A computational study of nanobody replacements at a mixed helix and loop surface of a CHC2-type zinc finger protein

The surface covered by the binder is a patchwork. Several helical stretches supply an aromatic ring, small nonpolar side chains and both positive and negative charges, while the loops between them add prolines, a phenylalanine, a histidine and a further acid. A binder here has to satisfy greasy and charged ground at close quarters. The target is the zinc finger CHC2-type domain-containing protein from Xanthomonadales, possibly one domain of a longer chain. The binder is a nanobody, a single antibody domain that reaches its target mainly through three loops, CDR1, CDR2 and CDR3. Every structure and every outcome described here was computed, not measured, and whether any of these designs binds in reality is unknown.

Target sequence: MKASLPMNTRQAVASMRGLYGKPRRLPEHWRDRLPDPDAYYRARIPSLGKAHGNGWAQGRCPFHDDGTASLSVNLAHGGWKCFAGCGGGDLVGFHVRVSGLPFTDAVRDLLGVRA

Starting nanobody sequence: EVQLQASGGGLVQAGGSLRLSCAASGRTYSIFQMAWFRQAPGKEREFVTAIRRSDGSTSYTDSVKGRFTISRDNAKNTVYLEMNSLKPEDTAVYYCATTAIVTIKILTNDLEYQYWGQGTQVTVSS

The two are predicted to dock like this:
Amino acid sequence: MKASLPMNTRQAVASMRGLYGKPRRLPEHWRDRLPDPDAYYRARIPSLGKAHGNGWAQGRCPFHDDGTASLSVNLAHGGWKCFAGCGGGDLVGFHVRVSGLPFTDAVRDLLGVRA
Amino acid sequence: EVQLQASGGGLVQAGGSLRLSCAASGRTYSIFQMAWFRQAPGKEREFVTAIRRSDGSTSYTDSVKGRFTISRDNAKNTVYLEMNSLKPEDTAVYYCATTAIVTIKILTNDLEYQYWGQGTQVTVSS
């Protein structure tokens, strides 16, 4: 199928589905198979300090030139937030950002399964 | 947690070419940057080139620019180093290394790299 002009968003999406096929499903119970957040974050953010109550630790944000401890991560459940405005989310969201992969591929990467 | 296997070294005449490979296995999601370092006899290990996983950004030491090209096959967790126009001063053991450290910079200091492969010897004769 050829598009000879800029297509509207609906038409472009339909064309891409025809080329790529259906997305593959993630494995069952994949959330239970994610890496331990403590090990995950400490390997990536050497500046993380000791965890406080409820599992939160602070360190330098790796997404901007951070001279202060602007990043908070939860070493129990994997949530994170940069209080300098770089963003936040869960462990998979962090991995999407550092890997450059779409969501399902980022999960597969974390699980060690092929895309 | 990451294991690296480097290969592709050998003996080549000046002006020749070699292609090195470094295959990663284990917890490969820990790879943020992969790099090549080299060490000639009696010299300190030096940075050659690196590629960042997230966006494919690269950096090269000045002495290899235009002659060496790093690339990565993300699906295979493998990094390649194409070495062209080889010179005797390129003779060294070449090491691949990875780091999980996330940063906006390309890391060039060997102390910032956590996992190292066994080296592969490259010898360039006159």
């Amino acid at each position: 199928m050829k598009a000879s002009l800029p297509m509207n968003t609906r038409q472009a999406v339909a064309s891409m589905r025809g080329l790529y096929g259906k997305p593959r499903r993630l494995p069952e119970h994949w959330r239970d198979r994610l890496p331990d957040p403590d090990a995950y974050y400490r390997a990536r953010i050497p500046s993380l300090g000791k965890a406080h109550g409820n599992g939160w630790a602070q360190g330098r944000c790796p997404f901007h030139d951070d001279g202060t401890a602007s990043l908070s991560v939860n070493l129990a459940h994997g949530g994170w937030k940069c209080f300098a405005g770089c963003g936040g989310g869960d462990l998979v969201g962090f991995h999407v950002r550092v890997s450059g992969l779409p969501f399902t591929d980022a999960v597969r990467d974390l699980l060690g399964v092929r895309a | 947690e990451v294991q690296l296997q480097a290969s592709g070294g050998g003996l080549v005449q000046a002006g020749g070419s070699l292609r090195l490979s470094c295959a990663a296995s284990g917890r490969t999601y820990s790879i943020f940057q992969m790099a090549w370092f080299r060490q000639a006899p009696g010299k300190e290990r030096e940075f050659v080139t690196a590629i960042r996983r997230s966006d494919g950004s690269t950096s090269y030491t000045d002495s290899v620019k235009g002659r060496f090209t790093i690339s990565r096959d993300n699906a295979k967790n493998t990094v390649y180093l194409e070495m062209n126009s080889l010179k005797p001063e390129d003779t060294a053991v070449y090491y691949c290394a990875t780091t999980a450290i996330v940063t906006i910079k390309i890391l060039t200091n060997d102390l910032e790299y956590q996992y190292w492969g066994q080296g592969t010897q490259v010898t360039v004769s006159s």

Residues are numbered sequentially along each chain as shown. In the starting model, binder Y29 in CDR1 lay against target P35, Y40, R44, D109 and L110, and its backbone hydrogen-bonded to R44. Binder F32, also in CDR1, packed on target V98. In CDR2, binder R53 formed a salt bridge with target D109. CDR3 supplied the rest: A100 sat on target A43, I101 on P46, V102 on R44, P62 and V98 with a backbone-to-backbone hydrogen bond to R44, and I104 on F63, H64 and D65. Each trial below applied its replacements to the running best, which at first was this starting design.

Trial 1 tested Y29T in CDR1. On this reading, Y29T was a predicted loss for binding, and the running best was unchanged. The tyrosine had spread over five target residues. The threonine kept the backbone hydrogen bond to target R44 and the packing on D109 and L110, but gave up P35, Y40 and the side-chain packing on R44. Binder A100 also lost its contact with target A43, although binder I104 gained a backbone hydrogen bond with P62. A likely reason is size: threonine is much smaller, and its side chain made no new polar contact in exchange.

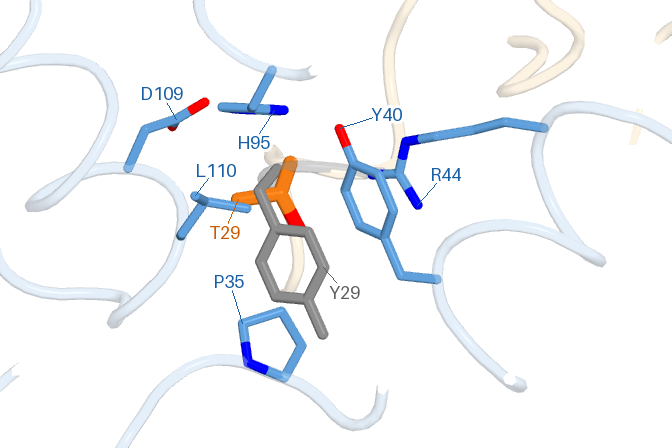
Close-up of Y29T, with the old side chain in gray, the new one in orange and target residues P35, Y40, R44, H95, D109 and L110 in blue. In every panel, a dashed line is a polar contact in that particular model; the discussion ignores those that don't recur across predictions.

Trial 2 tested F32S, also in CDR1. Summed up in a word, F32S was predicted to be better, and it was carried forward in the new running best. The phenylalanine had packed on target V98; the serine made no steady contact with the target at all. Its neighbors in CDR2 compensated, with binder R53 now packing on target S99 as well as keeping its salt bridge with D109, and binder S54 packing on V98. The inference is that a small side chain at position 32 left room for CDR2 to settle closer, which was worth more than the lost ring.

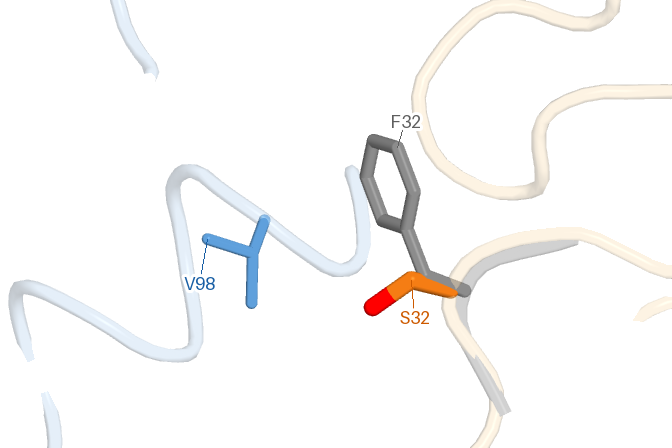
Close-up of F32S beside target residue V98.

Trial 3 tested Y29L, returning to position 29 in CDR1. The Y29L variant's predicted grip on the target was looser than before, and tyrosine stayed in the running best. Leucine kept most of the contacts, namely target Y40, D109 and L110 and the backbone hydrogen bond to R44. It lost P35, and binder S54 lost its packing on V98. Leucine is nonpolar and lacks an aromatic ring, so it probably offered less to a site that mixes polar and greasy groups.

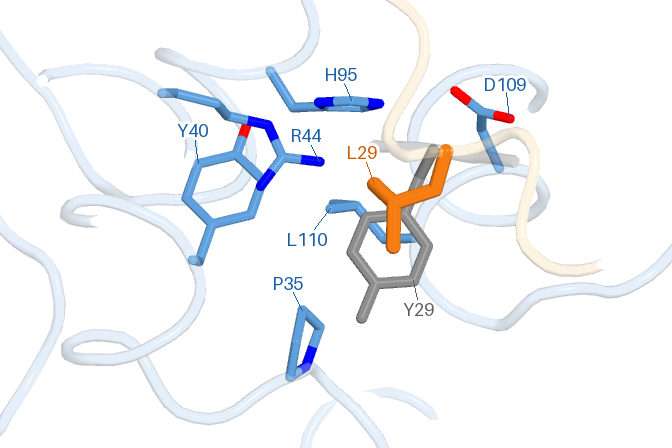
Close-up of Y29L with target residues P35, Y40, R44, H95, D109 and L110.

Trial 4 tested A100N in CDR3. Predicted affinity for the target following A100N, with the running best as reference, decreased by a large margin, so alanine was retained. The alanine had packed on target A43. The asparagine only grazed A43 and R44, and a new contact between binder Y29 and target H95 did not make up the difference. Asparagine is larger and polar, which plausibly suits it poorly to the small nonpolar face of A43.

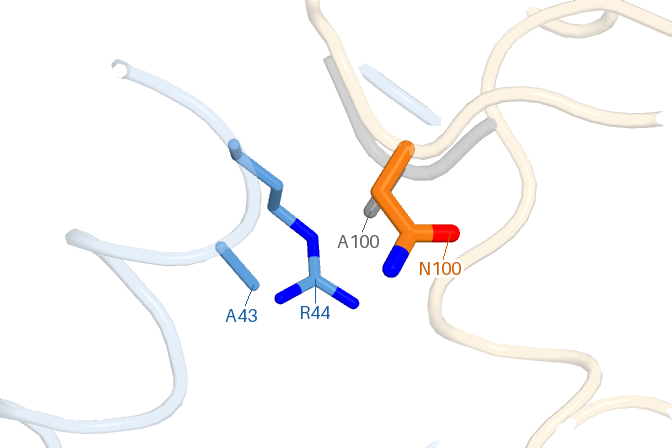
Close-up of A100N with target residues A43 and R44.

Trial 5 tested R53K/T103V, one replacement in CDR2 and one in CDR3. Taken as a pair, R53K/T103V appeared in the predictions to disfavor binding strongly, and neither was kept. The arginine had packed on target S99 and bridged to D109, while T103 had made only slight contact with P62. Neither new side chain was placed reliably enough in the model for its contacts to be read. Lysine keeps the positive charge, so loss of charge cannot be the explanation, and the trial does not show which replacement did the harm.

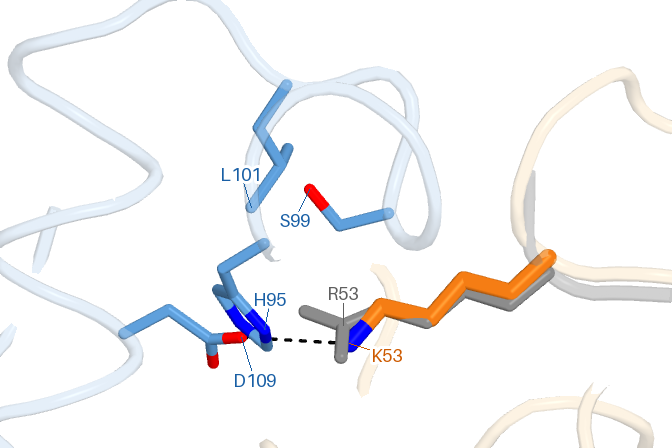
Close-up of R53K with target residues H95, S99, L101 and D109.

Trial 6 tested R53Y at the same CDR2 position. The predicted binding outcome for R53Y, with the running best as the point of comparison, was a wash, and arginine stayed in place. The salt bridge with target D109 disappeared, and the tyrosine itself made only light contact with V98, S99 and G100. Other binder residues filled in: T28 hydrogen-bonded to D109, S54 formed a backbone-to-backbone hydrogen bond with V98, and R72, in the framework, hydrogen-bonded to the backbone of S99. These new polar contacts may have offset the lost charge pairing.

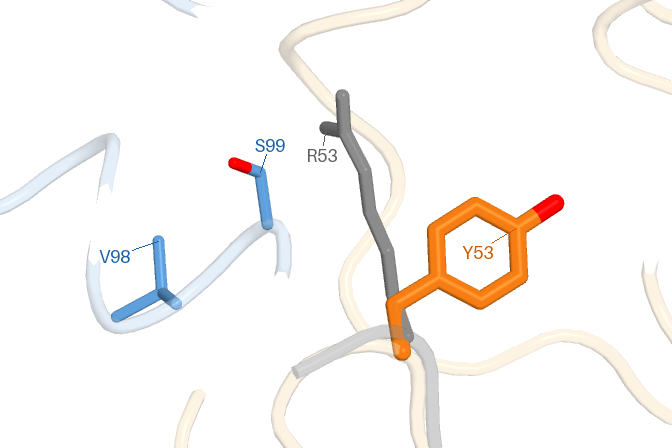
Close-up of R53Y, with the old binder laid onto the new pose, and target residues V98 and S99.

Trial 7 tested R53L, again in CDR2. On this reading, R53L was a large predicted loss for binding, and the running best stood. The leucine made no steady contact with the target, so both the packing on S99 and the salt bridge with D109 were gone. Binder Y29 also lost its packing on target Y40, and S54 its packing on V98. An uncharged, nonpolar side chain cannot pair with the acid of D109, which probably accounts for much of the loss.

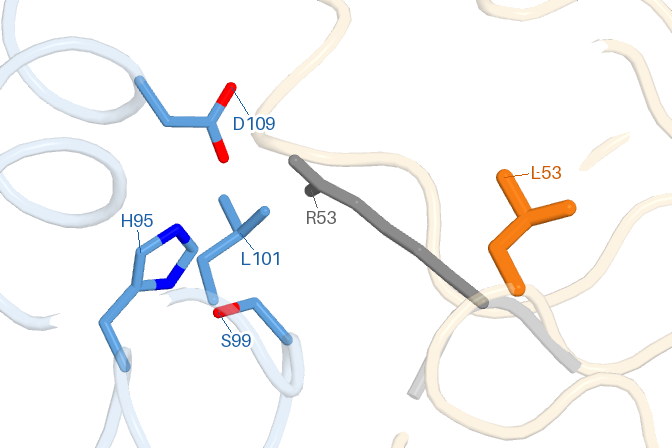
Close-up of R53L with target residues H95, S99, L101 and D109.

Trial 8 tested T28E/S54F, placing one replacement in CDR1 and the other in CDR2. Summed up in a word, T28E/S54F was predicted to be worse, and by a wide margin; both original residues remained. Binder T28 had made slight contact with target D109, and the glutamate made none that was steady. The phenylalanine kept the serine's packing on V98 and added R97, so the CDR2 contacts alone give no sign of damage. Glutamate near the like-charged D109 is a plausible source of trouble, but the two replacements were not separated.

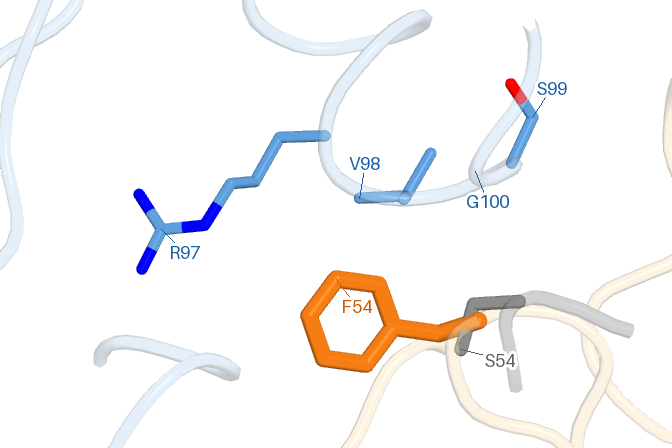
Close-up of S54F with target residues R97, V98, S99 and G100.

Trial 9 tested R53F in CDR2. The R53F variant's predicted grip on the target was looser than before, and arginine was retained. The phenylalanine only brushed target S99, and the salt bridge with D109 was lost. Like leucine, phenylalanine has no polar group to offer the acid. It differs from tyrosine, which had held level at this position, only in lacking a hydroxyl, so an aromatic ring by itself was apparently not enough.

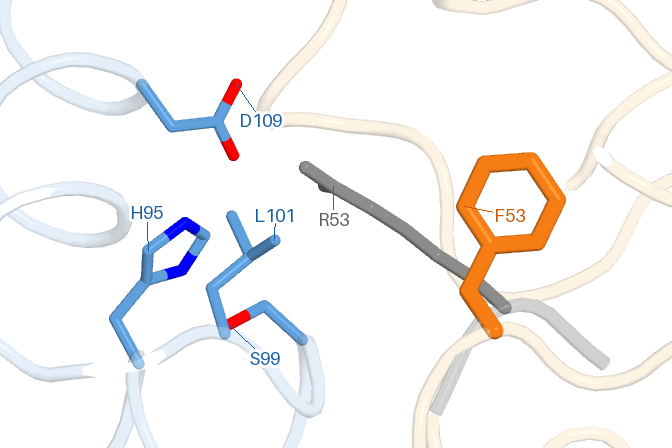
Close-up of R53F with target residues H95, S99, L101 and D109.

Trial 10 tested I101L in CDR3. Predicted affinity for the target following I101L, with the running best as reference, decreased, and isoleucine was kept. Both side chains packed on target P46, and no other contact changed. The two residues are equally greasy and alike in size, so the contacts do not explain the result; a difference in side-chain shape is possible but unproven.

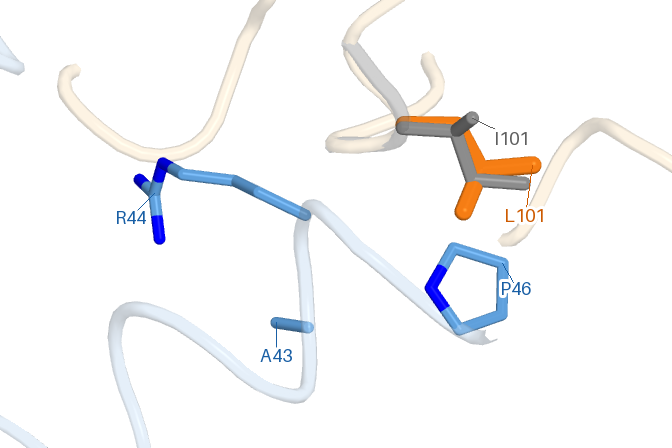
Close-up of I101L with target residues A43, R44 and P46.

Trial 11 tested R53S in CDR2. Taken on its own, R53S appeared in the predictions to disfavor binding strongly, and it was not adopted. The serine touched target S99 only lightly, the salt bridge with D109 was lost, and binder S54 no longer packed on V98. Serine is polar but short and uncharged, and so is probably a poor substitute for a long, charged arginine.

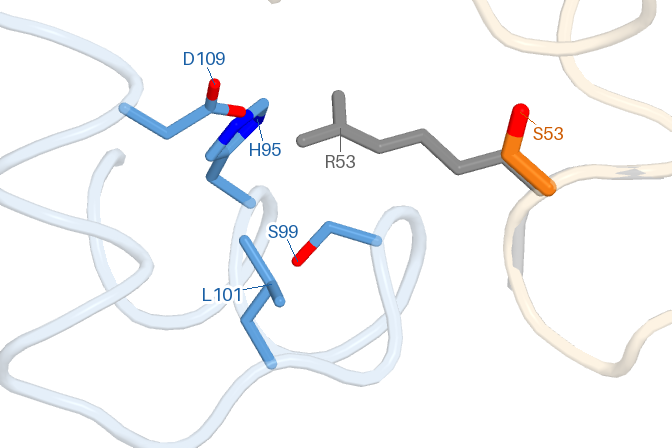
Close-up of R53S with target residues H95, S99, L101 and D109.

Trial 12 tested Y29I/R53P, pairing a CDR1 replacement with one in CDR2. The predicted binding outcome for Y29I/R53P, with the running best as the point of comparison, was a heavy loss, and neither was carried forward. The isoleucine kept the backbone hydrogen bond to target R44 and the packing on D109 and L110, but lost P35 and Y40. The proline made no steady contact, removing the salt bridge with D109, and binder S54 came away from V98. A new salt bridge between binder K105 and target D65 did not rescue the design. Loss of the arginine's charge probably contributed, though the share of each replacement is unresolved.

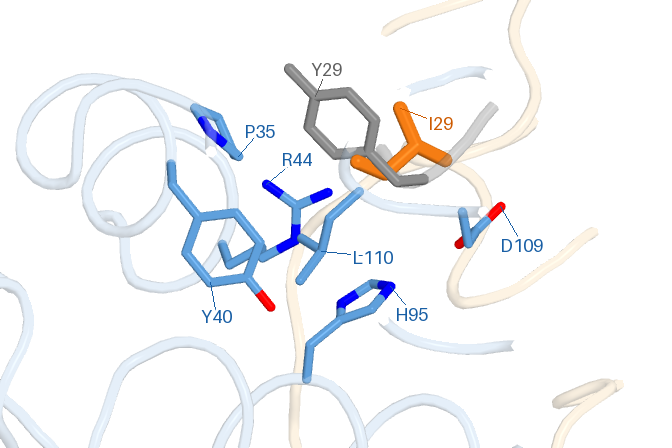
Close-up of Y29I with target residues P35, Y40, R44, H95, D109 and L110.

Trial 13 tested A100P, returning to position 100 in CDR3. On this reading, A100P was a predicted gain for binding, and it joined F32S in the new running best. The proline packed on target A43 just as the alanine had, with no other change in contacts. The contact list therefore does not account for the gain, though proline's somewhat larger nonpolar surface is at least compatible with A43, as asparagine's polar one seemed not to be.

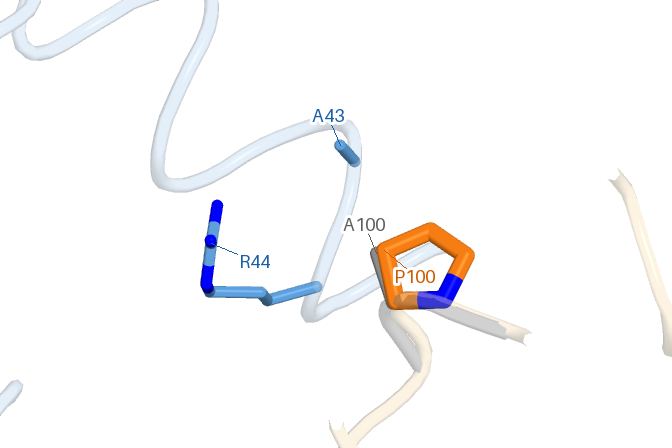
Close-up of A100P with target residues A43 and R44.

Trial 14 tested R53S once more, now with P100 present. Summed up in a word, R53S was predicted to be worse, again by a large margin, and arginine remained. As before, the serine made only light contact with target S99 and the salt bridge with D109 was lost. This time the packing of binder S54 on V98 was not among the losses, which points back to the missing charge and length at position 53 as the likelier cause.

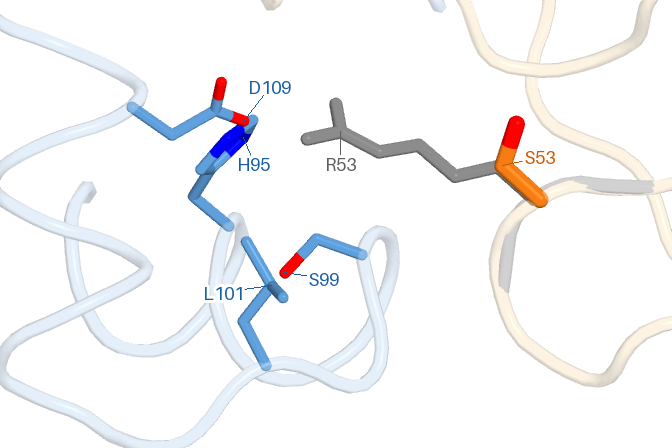
Close-up of R53S, in the design carrying P100, with target residues H95, S99, L101 and D109.

Trial 15 tested Y29Q/Q33I, two replacements in CDR1. The Y29Q/Q33I variant's predicted grip on the target was tighter than before, and both replacements entered the running best. The tyrosine's packing on target P35, Y40 and R44 was lost. The glutamine kept the backbone hydrogen bond to R44 and the packing on D109 and L110, and its side chain added a hydrogen bond to the backbone of L110. Binder T28 also gained a hydrogen bond to D109. Position 33 had no steady target contact before or after. The new polar contacts are a plausible reason for the gain, but the pair was never split, so a contribution from I33 cannot be excluded.

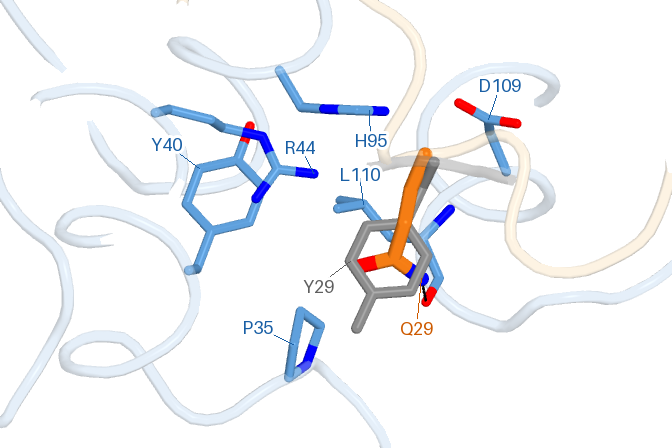
Close-up of Y29Q with target residues P35, Y40, R44, H95, D109 and L110.

The overall best was thus the design from trial 15, carrying Y29Q, F32S, Q33I and A100P. It was predicted to bind far better than the starting nanobody.

Best design sequence: EVQLQASGGGLVQAGGSLRLSCAASGRTQSISIMAWFRQAPGKEREFVTAIRRSDGSTSYTDSVKGRFTISRDNAKNTVYLEMNSLKPEDTAVYYCATTPIVTIKILTNDLEYQYWGQGTQVTVSS

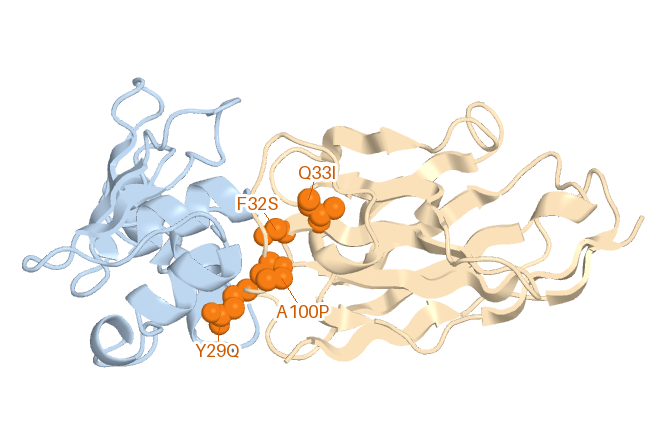
The whole final complex, with the target in pale blue, the binder in pale orange and the side chains that differ from the start as orange spheres.

Taken together, the predictions favor a binder that meets target D109 with a long, positively charged side chain. Arginine at binder position 53 did this while also packing on S99. Leucine, phenylalanine and serine there were all predicted to be worse, and only tyrosine held level, with help from neighboring residues. Lysine and proline were tried only alongside other replacements, so their own effects remain open. At position 29, next to D109 and L110, the predictions favor a side chain that can both pack and hydrogen-bond: glutamine did well, albeit together with Q33I, whereas threonine and leucine did not. Position 32 favored a small serine over a bulky phenylalanine, even though the serine itself touched nothing steadily.

In CDR3, position 100 favored a compact nonpolar residue against A43, with proline ahead of alanine and asparagine best avoided. Position 101 favored isoleucine over leucine against P46, for reasons the contacts do not reveal. V102 and I104 were never replaced, but they carry much of the modelled contact with R44, P62, V98 and the F63 to D65 loop, so keeping them nonpolar is the cautious choice. Adding negative charge near D109 looks unwise, although the only evidence comes from a trial that also changed S54. The broader lesson is that counting contacts was not enough here: some favored replacements gave up packing, and one disfavored replacement left the contacts unchanged.